# Editing a minibinder against a YcgL domain-containing protein

The target is a YcgL domain-containing protein from Gammaproteobacteria, and the sequence used here may represent one domain of it.

Target sequence: MKCTVFKSTRRDYTYLYLRDDLELEDIPEELRQLLGDTAEIMTLELSADRPLAQENVESVIANLETEGYHLQLPPKDDPSGWLDLPSAKETK

The binder is a helical miniprotein of 85 residues.

Starting sequence: SAKKALVREFDSYVSSRKQKLAPKLNARQRSILSQIARQLMSYVESRIKVVKSEEALEKLKARAFRSAQSYFDDFERIALDLNAQ

Here is the predicted structure of the unmutated complex.
């Protein structure tokens, strides 16, 4: 499945996956306002056998199939706060 | 048990915010609200699997609730403002 990934400029680490047959004007106004300005950062081809670093790929594919978009909320990735950073020894 | 308690407490919070807001929303807005809620639950359920200490669990809890509150408060404001137009 092919999609385009947009990054919210208003919300740190907030991403929108958009099915490649749709445009940003096709998503609901409430979501566009929640995201604010966005920038296209890449295109992806998703498949169940290619895991994503921060998301369950099957969930993303399902949302794209049913709704046309997938909202990825951030891990709270501040300099001290990402729980599973490699150097986060005892925290994992 | 502490992990189960966090998941249960967070689920209760998320469900309460949905239930309180949903009657004020149209069908499209309720669909978006449900997606936000699912994403917040998925985040906690995924992250809790790799938490190994009580300290890390408390940090996860604080971030999850702060994030949920921010998303629900912002979405509520946006949706109700649009409905008022």
């Amino acid at each position: 499945m092919k999609c385009t990934v947009f990054k919210s400029t208003r919300r740190d680490y907030t991403y929108l996956y958009l099915r490649d047959d749709l445009e940003l004007e096709d998503i609901p106004e409430e979501l566009r306002q929640l995201l604010g300005d966005t920038a296209e950062i890449m295109t992806l081809e998703l498949s169940a056998d290619r895991p994503l670093a921060q998301e369950n790929v099957e969930s993303v594919i399902a949302n794209l199939e049913t709704e046309g978009y997938h909202l990825q909320l951030p891990p709270k990735d501040d300099p001290s706060g990402w729980l599973d950073l490699p150097s986060a020894k005892e925290t994992k | 048990s502490a992990k189960k308690a966090l998941v249960r407490e967070f689920d209760s919070y998320v469900s309460s915010r949905k239930q309180k807001l949903a009657p004020k929303l149209n069908a499209r807005q309720r669909s978006i609200l449900s997606q936000i809620a699912r994403q917040l639950m998925s985040y906690v359920e995924s992250r809790i699997k790799v938490v190994k200490s009580e300290e890390a669990l408390e940090k996860l809890k604080a971030r999850a609730f702060r994030s949920a509150q921010s998303y629900f408060d912002d979405f509520e404001r946006i949706a109700l403002d649009l409905n008022a137009q």

The site spans a helical patch of the target around Glu30 and Leu34, a strand containing Tyr69 and Leu71, and loops bearing Arg11, Pro28, Leu73 and Pro75. The binder meets it mainly through its second and third helices. All structures and outcomes described here are computed predictions, and none has been measured.

Each trial edits the template, meaning the best design so far, and is compared with it.

## Trial 1: R28H and I78Y

The binder's loop residue Arg28 rests on target Pro28 and forms a salt bridge with target Glu30. Ile78, in the third helix, lies against target Glu30, Gln33 and Leu34.

The calculation disfavors the pair and cannot place the variant reliably. Histidine probably gives up the salt bridge, and tyrosine may be too bulky for the space isoleucine fills.

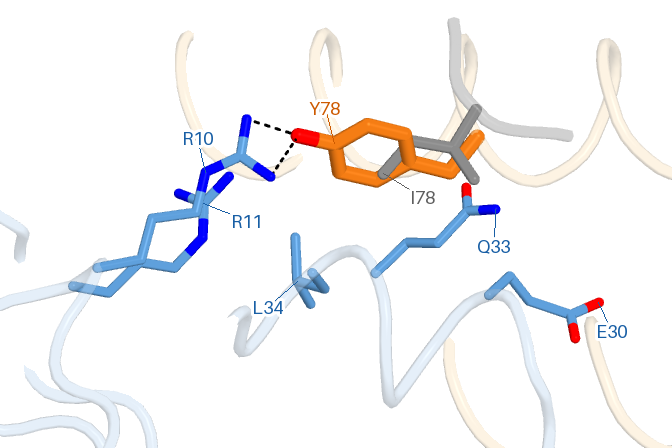
I78Y beside target Arg11, Glu30, Gln33 and Leu34, with the old side chain gray, the new one orange and target residues blue. These views use one predicted model apiece and draw its polar contacts as dashes; the discussion ignores those that don't recur across predictions.

## Trial 2: R28E, L60I, R63Q and I78V

The same two binder positions change, along with two in the third helix: Leu60, which has no lasting contact, and Arg63, which grazes target Lys76 and Asp78.

This set is also disfavored, with no dependable binding geometry. The new glutamate could repel target Glu30, while valine offers less nonpolar surface to target Leu34.

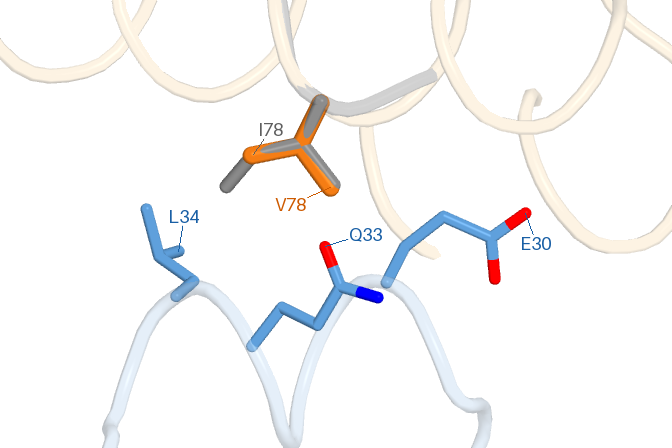
I78V with target Glu30, Gln33 and Leu34.

## Trial 3: R28F, I32A, Q35D and L40I

Binder Arg28 and Ile32 both cover target Pro28. Gln35, in the second helix, hydrogen-bonds to target Glu67, Tyr69 and the backbone of Leu71. Leu40 makes no consistent contact.

The variant is strongly disfavored, and its position is uncertain. Alanine likely leaves the proline less covered, and aspartate lacks glutamine's reach and hydrogen-bond donor.

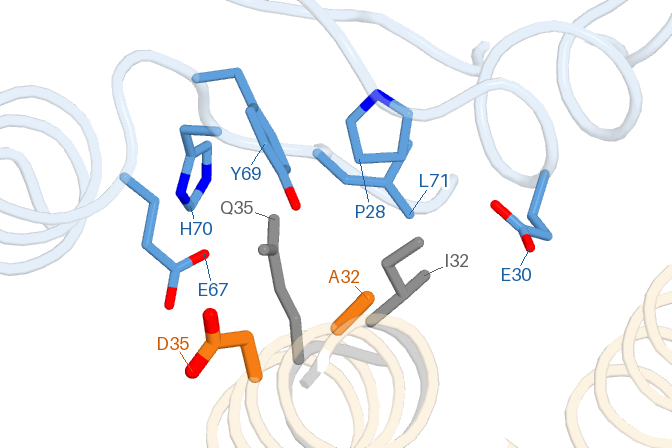
Q35D and I32A overlaid on the template's pose, near target Pro28, Glu67, Tyr69 and Leu71.

## Trial 4: K52S, L60A, R63L and D74P

Binder Lys52 and Leu60 stand clear of the target, and Arg63 only brushes it. Asp74, in the third helix, forms a salt bridge with target Arg11.

The calculation shows no real preference, so the template stays. Ala60 and Leu63 skim the target around Leu83. Pro74 packs against target Leu34, and the backbone of binder Ser70 gains a hydrogen bond to target Arg11. These gains may offset the missing salt bridge.

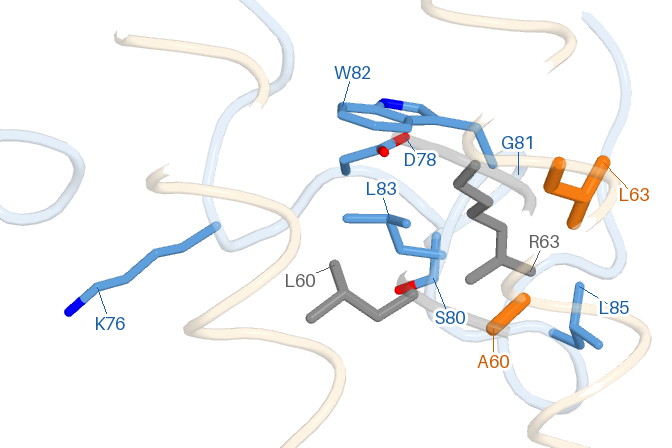
R63L and L60A near target Trp82, Leu83 and Leu85.

## Trial 5: V50E, K59A, R63V and Y71L

Binder Val50 and Lys59 have no regular partners, and Arg63 is marginal. Tyr71, in the third helix, packs against target Arg11, Leu34 and Leu73 and hydrogen-bonds to target Thr14.

The result is essentially a tie, and the template is kept. The binder shifts, Val63 meets target Trp82, and Leu71 retains the tyrosine's packing partners. The bond to target Thr14 therefore seems dispensable.

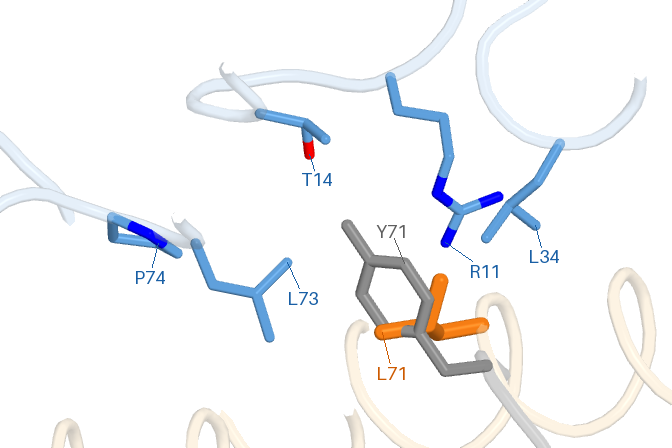
Y71L among target Arg11, Thr14, Leu34 and Leu73.

## Trial 6: S31P and Y71L

The tyrosine edit returns, now with a change at Ser31, which sits early in the binder's second helix and lightly touches target Glu67.

The calculation favors this pair, which becomes the template. Pro31 packs against target Glu67, and Leu71 against target Leu34 and Leu73. Binder Gln35 trades its bond to target Glu67 for one to the backbone of target Tyr69. Proline is often tolerated near the start of a helix and may help seat this one, although it is never tested alone.

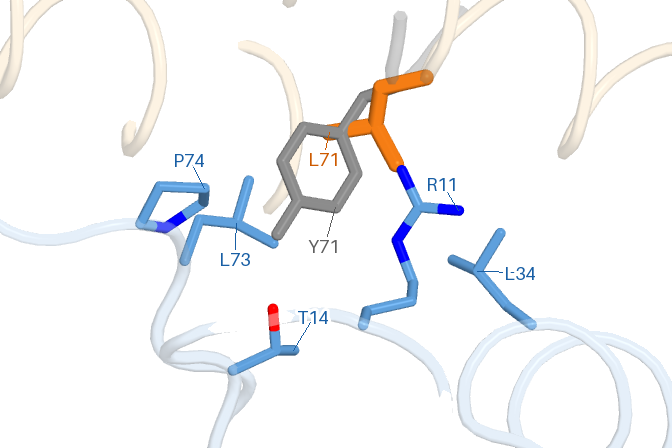
Y71L with target Arg11, Thr14, Leu34 and Leu73.

## Trial 7: Q29Y, P31S, R63K and D74Q

In the binder's second helix, Gln29 hydrogen-bonds to target Glu30 and Pro31 leans on target Glu67. Binder Arg63 and Asp74 form salt bridges with target Asp77 and Arg11, respectively.

These edits are heavily disfavored, and no trustworthy complex emerges. Losing the proline's packing while disturbing several polar contacts may be too much at once.

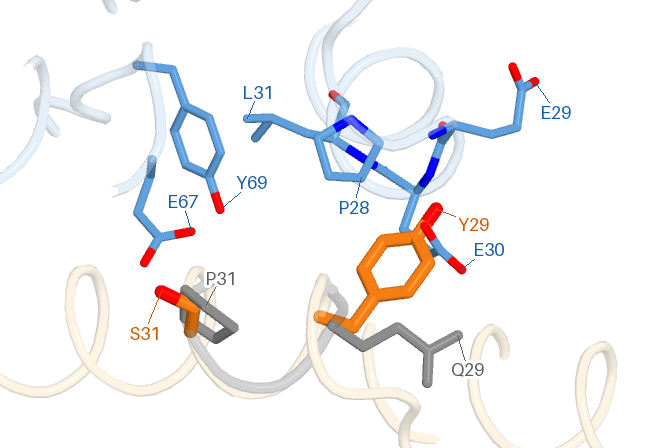
Q29Y and P31S superimposed on the template's pose, near target Glu30 and Glu67.

## Trial 8: Q39A, S42T, V50R and S67M

Gln39, in the binder's second helix, contacts target Gln72 and Leu73 and hydrogen-bonds to target Glu55 and the Leu73 backbone. Binder Ser42, Val50 and Ser67 lack stable contacts.

This combination is favored, and all its edits are carried forward. Ala39, Thr42 and Arg50 touch the target only lightly, but Met67 packs against target Tyr13. Binder Tyr43 reaches target Leu73, and binder Arg47 pairs with target Asp77. Added nonpolar packing plausibly outweighs the lost hydrogen bonds, though no single edit can be credited.

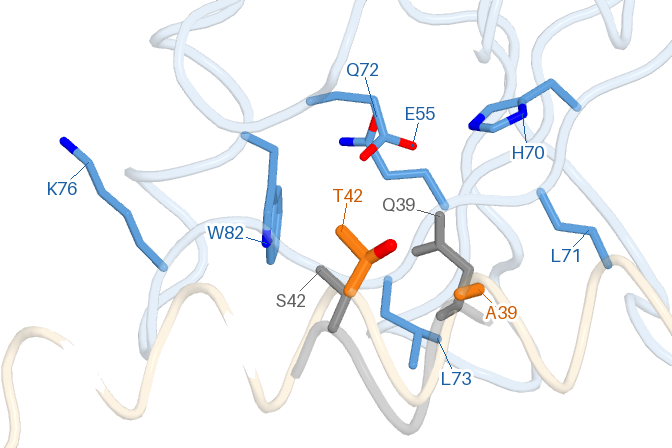
Q39A and S42T near target Glu55, Leu71, Gln72 and Leu73.

## Trial 9: R28N, I32M, R47Q and F75L

Binder Arg28 now just grazes target Pro28, while Ile32 packs against target Pro28 and Leu31. Arg47 bonds to target Asp77 and the nearby loop backbone, and Phe75 rests on target Glu30.

The calculation disfavors the set by a wide margin. Asn28 loses touch and Gln47 gives up the salt bridge, but Met32 and Leu75 keep their partners. Binder Tyr43 leaves target Leu73. These modest changes do not readily explain so large a drop.

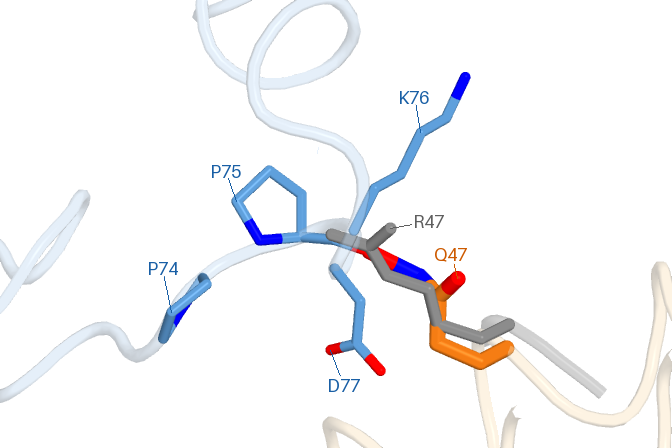
R47Q beside target Pro74, Pro75, Lys76 and Asp77.

## Trial 10: Q35Y, R47P, S70D and L71I

Binder Gln35 bonds to the backbone of target Tyr69 and Leu71, and Arg47 holds the loop around target Asp77. Binder Ser70 hydrogen-bonds to target Arg11, while Leu71 spans target Leu34 and Leu73.

The variant is sharply disfavored. The binder moves, Tyr35 keeps only the backbone bond to target Leu71, and Ile71 loses target Leu34. Asp70 scarcely reaches target Arg11, and Pro47 makes no steady contact. The larger ring at 35 may displace the second helix, which proline could also distort.

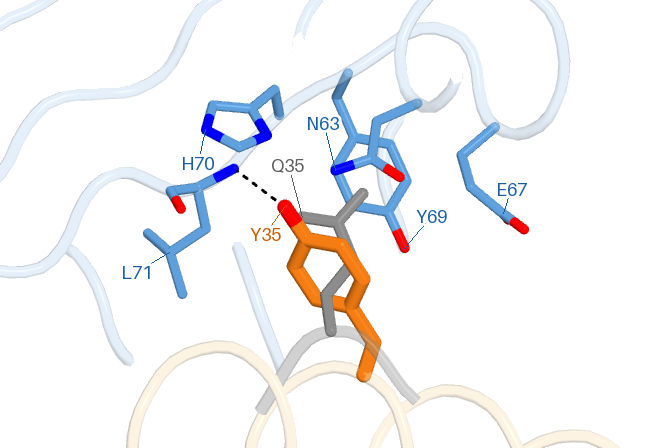
Q35Y against target Tyr69, His70 and Leu71.

## Trial 11: Q29Y, Q35M, L71F and D74S

These binder positions supply hydrogen bonds to target Glu30 (Gln29) and the target strand (Gln35), packing on target Leu34 and Leu73 (Leu71), and the salt bridge to target Arg11 (Asp74).

The calculation strongly disfavors the changes and leaves the binding mode unresolved. Methionine resembles glutamine in length but lacks its amide, so lost backbone bonding is one likely cause.

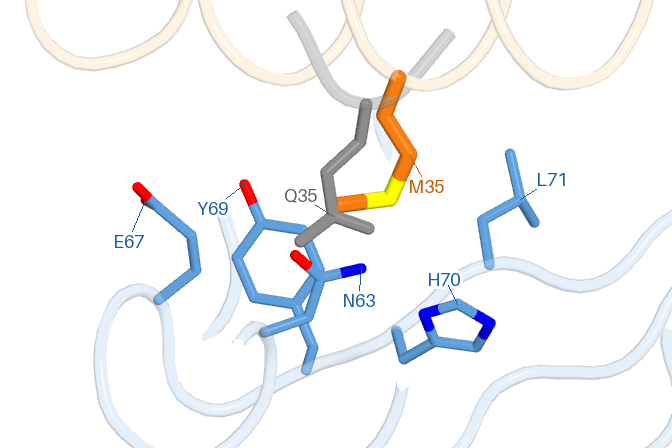
Q35M near target Asn63, Tyr69 and Leu71.

## Trial 12: F75V and I78N

Phe75 and Ile78 lie about a turn apart in the binder's third helix. Both touch target Glu30, and Ile78 also covers target Gln33 and Leu34.

The pair is greatly disfavored, with no convincing placement. Shrinking one side chain and making the other polar probably weakens the packing between binder and target helices.

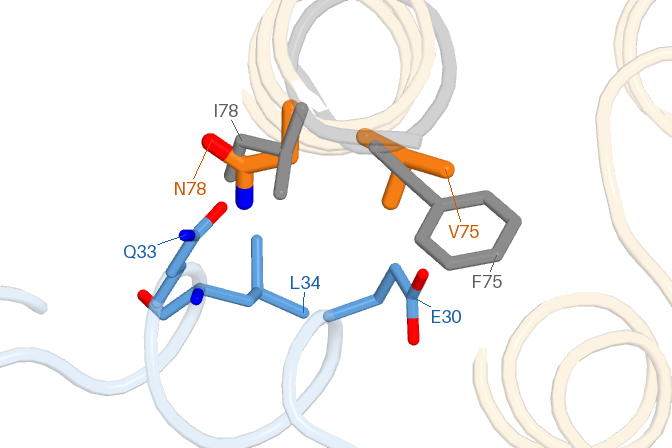
I78N and F75V facing target Glu30, Gln33 and Leu34.

## Trial 13: R38S, S46G, R47N and R50M

All four positions lie in the binder's second helix. Arg38, Ser46 and Arg50 skim target Asn63, Gln54 and the Pro75 loop, respectively. Arg47 carries the salt bridge to target Asp77 and bonds to the loop backbone.

The calculation favors this variant, making it the new template. Ser38 and Met50 have no lasting contacts, and Gly46 remains marginal. Asn47 packs against target Pro75, as does binder Tyr43, and binder Ala39 settles on target Leu73. Smaller side chains may let the helix fit more closely. The result also suggests that losing the Arg47 salt bridge does not alone explain trials 9 and 10.

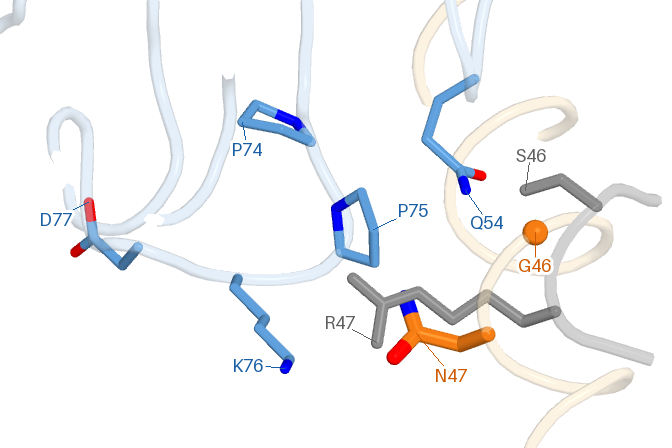
R47N and S46G near target Gln54, Pro75 and Asp77.

## Trial 14: Q35I and I78Q

Binder Gln35 still bonds to the target strand's backbone, and Ile78 still covers target Glu30, Gln33 and Leu34.

The swap is strongly disfavored and yields no reliable arrangement. Each position probably receives unsuitable chemistry: a hydrocarbon facing backbone polar groups, and an amide facing leucine.

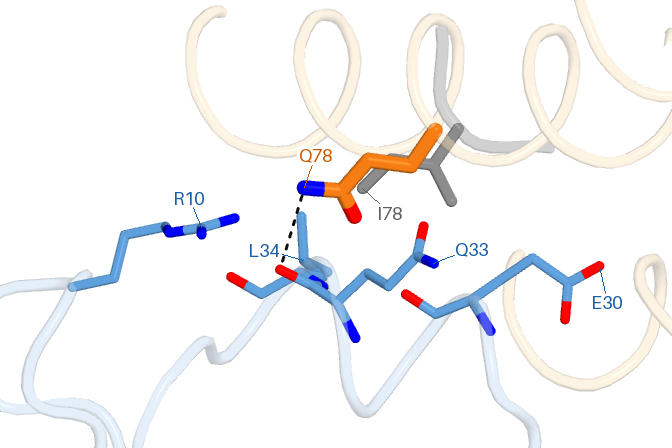
I78Q with target Glu30, Gln33 and Leu34.

## Trial 15: P31E, I36V, A39I and I78V

Binder Pro31 touches target Glu67, Ile36 and Ile78 share target Leu34, and Ala39 sits against target Leu73.

Here the calculation heavily disfavors the variant and cannot settle on a position for it. Glu31 could repel target Glu67, the valines may leave gaps around target Leu34, and Ile39 may crowd its neighbors.

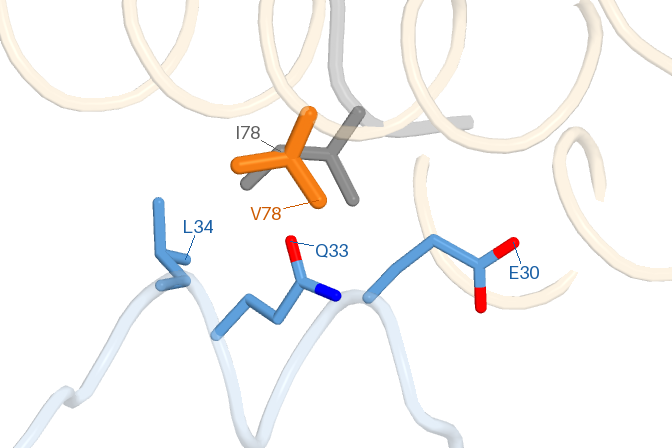
I78V opposite target Glu30, Gln33 and Leu34.

## Trial 16: I32E and L40M

In the binder's second helix, Ile32 covers target Pro28 and Leu31, and Leu40 packs against target Leu73.

The edits are disfavored by a large margin, with the docking left in doubt. A charge on a nonpolar patch near target Glu30 seems the likelier problem, though methionine may contribute.

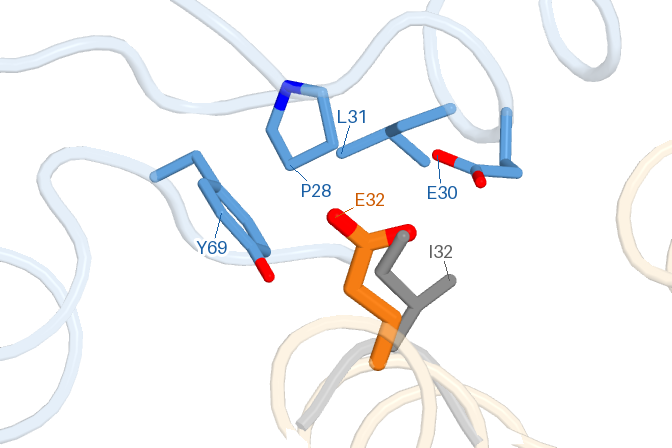
I32E laid onto the template's pose, near target Pro28, Glu30 and Leu31.

## Trial 17: I32Y and Y43W

Binder Ile32 fits against target Pro28 and Leu31, while Tyr43 nestles among target Tyr13, Leu73, Pro74 and Pro75.

The calculation strongly disfavors both edits together and finds no secure fit. Each enlarges an already well-packed side chain, so crowding is plausible.

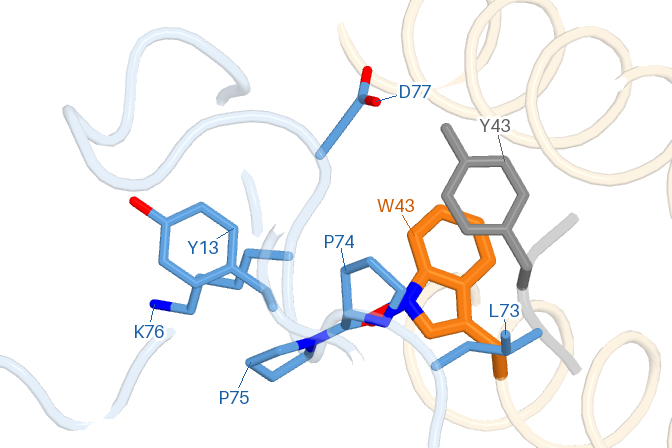
Y43W among target Tyr13, Leu73, Pro74 and Pro75.

## The resulting design

The best design is the template from trial 13. It is strongly favored over the start, and its interface is predicted with confidence. It carries S31P, R38S, Q39A, S42T, S46G, R47N, V50M, S67M and Y71L.

Final sequence: SAKKALVREFDSYVSSRKQKLAPKLNARQRPILSQIASALMTYVEGNIKMVKSEEALEKLKARAFRMAQSLFDDFERIALDLNAQ

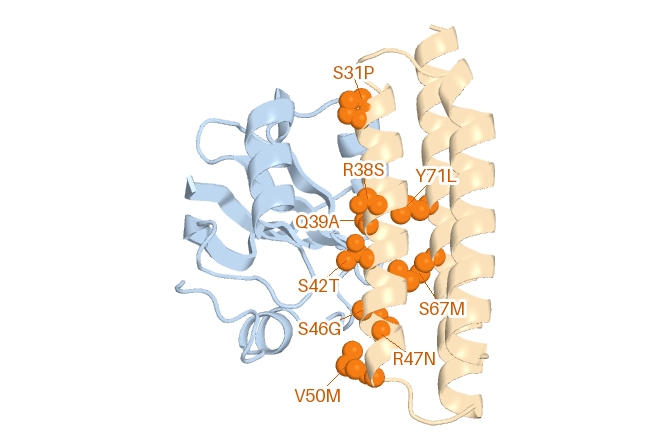
The final complex, with the target pale blue, the binder pale orange and side chains that differ from the start shown as orange spheres.

## What this target wants from a binder

Because edits always come in groups, the preferences at individual positions are inferences. The predictions favor a fitted nonpolar core. Binder Ile32 covers target Pro28 and Leu31, while Ile36, Leu71 and Ile78 surround target Leu34. Small Ala39 joins Leu40, Tyr43 and Met67 around target Leu73, with the last two also reaching target Tyr13. Toward the edges, Pro31 meets target Glu67, Asn47 meets target Pro75, and Phe75 and Leu82 rest on target Glu30.

The favored designs also keep specific polar contacts: binder Gln35 to the backbone of the target strand, Gln29 to target Glu30, and Asp74 to target Arg11. That last salt bridge appears replaceable when other contacts compensate, and the one from position 47 is unnecessary.

The predictions argue against replacing binder Ile32, Gln35 or Ile78, since every variant that does so is disfavored, as is every one that replaces Arg28. They also suggest avoiding extra bulk at 39 and 43, proline at 47, and acidic side chains facing target Glu30 or Glu67.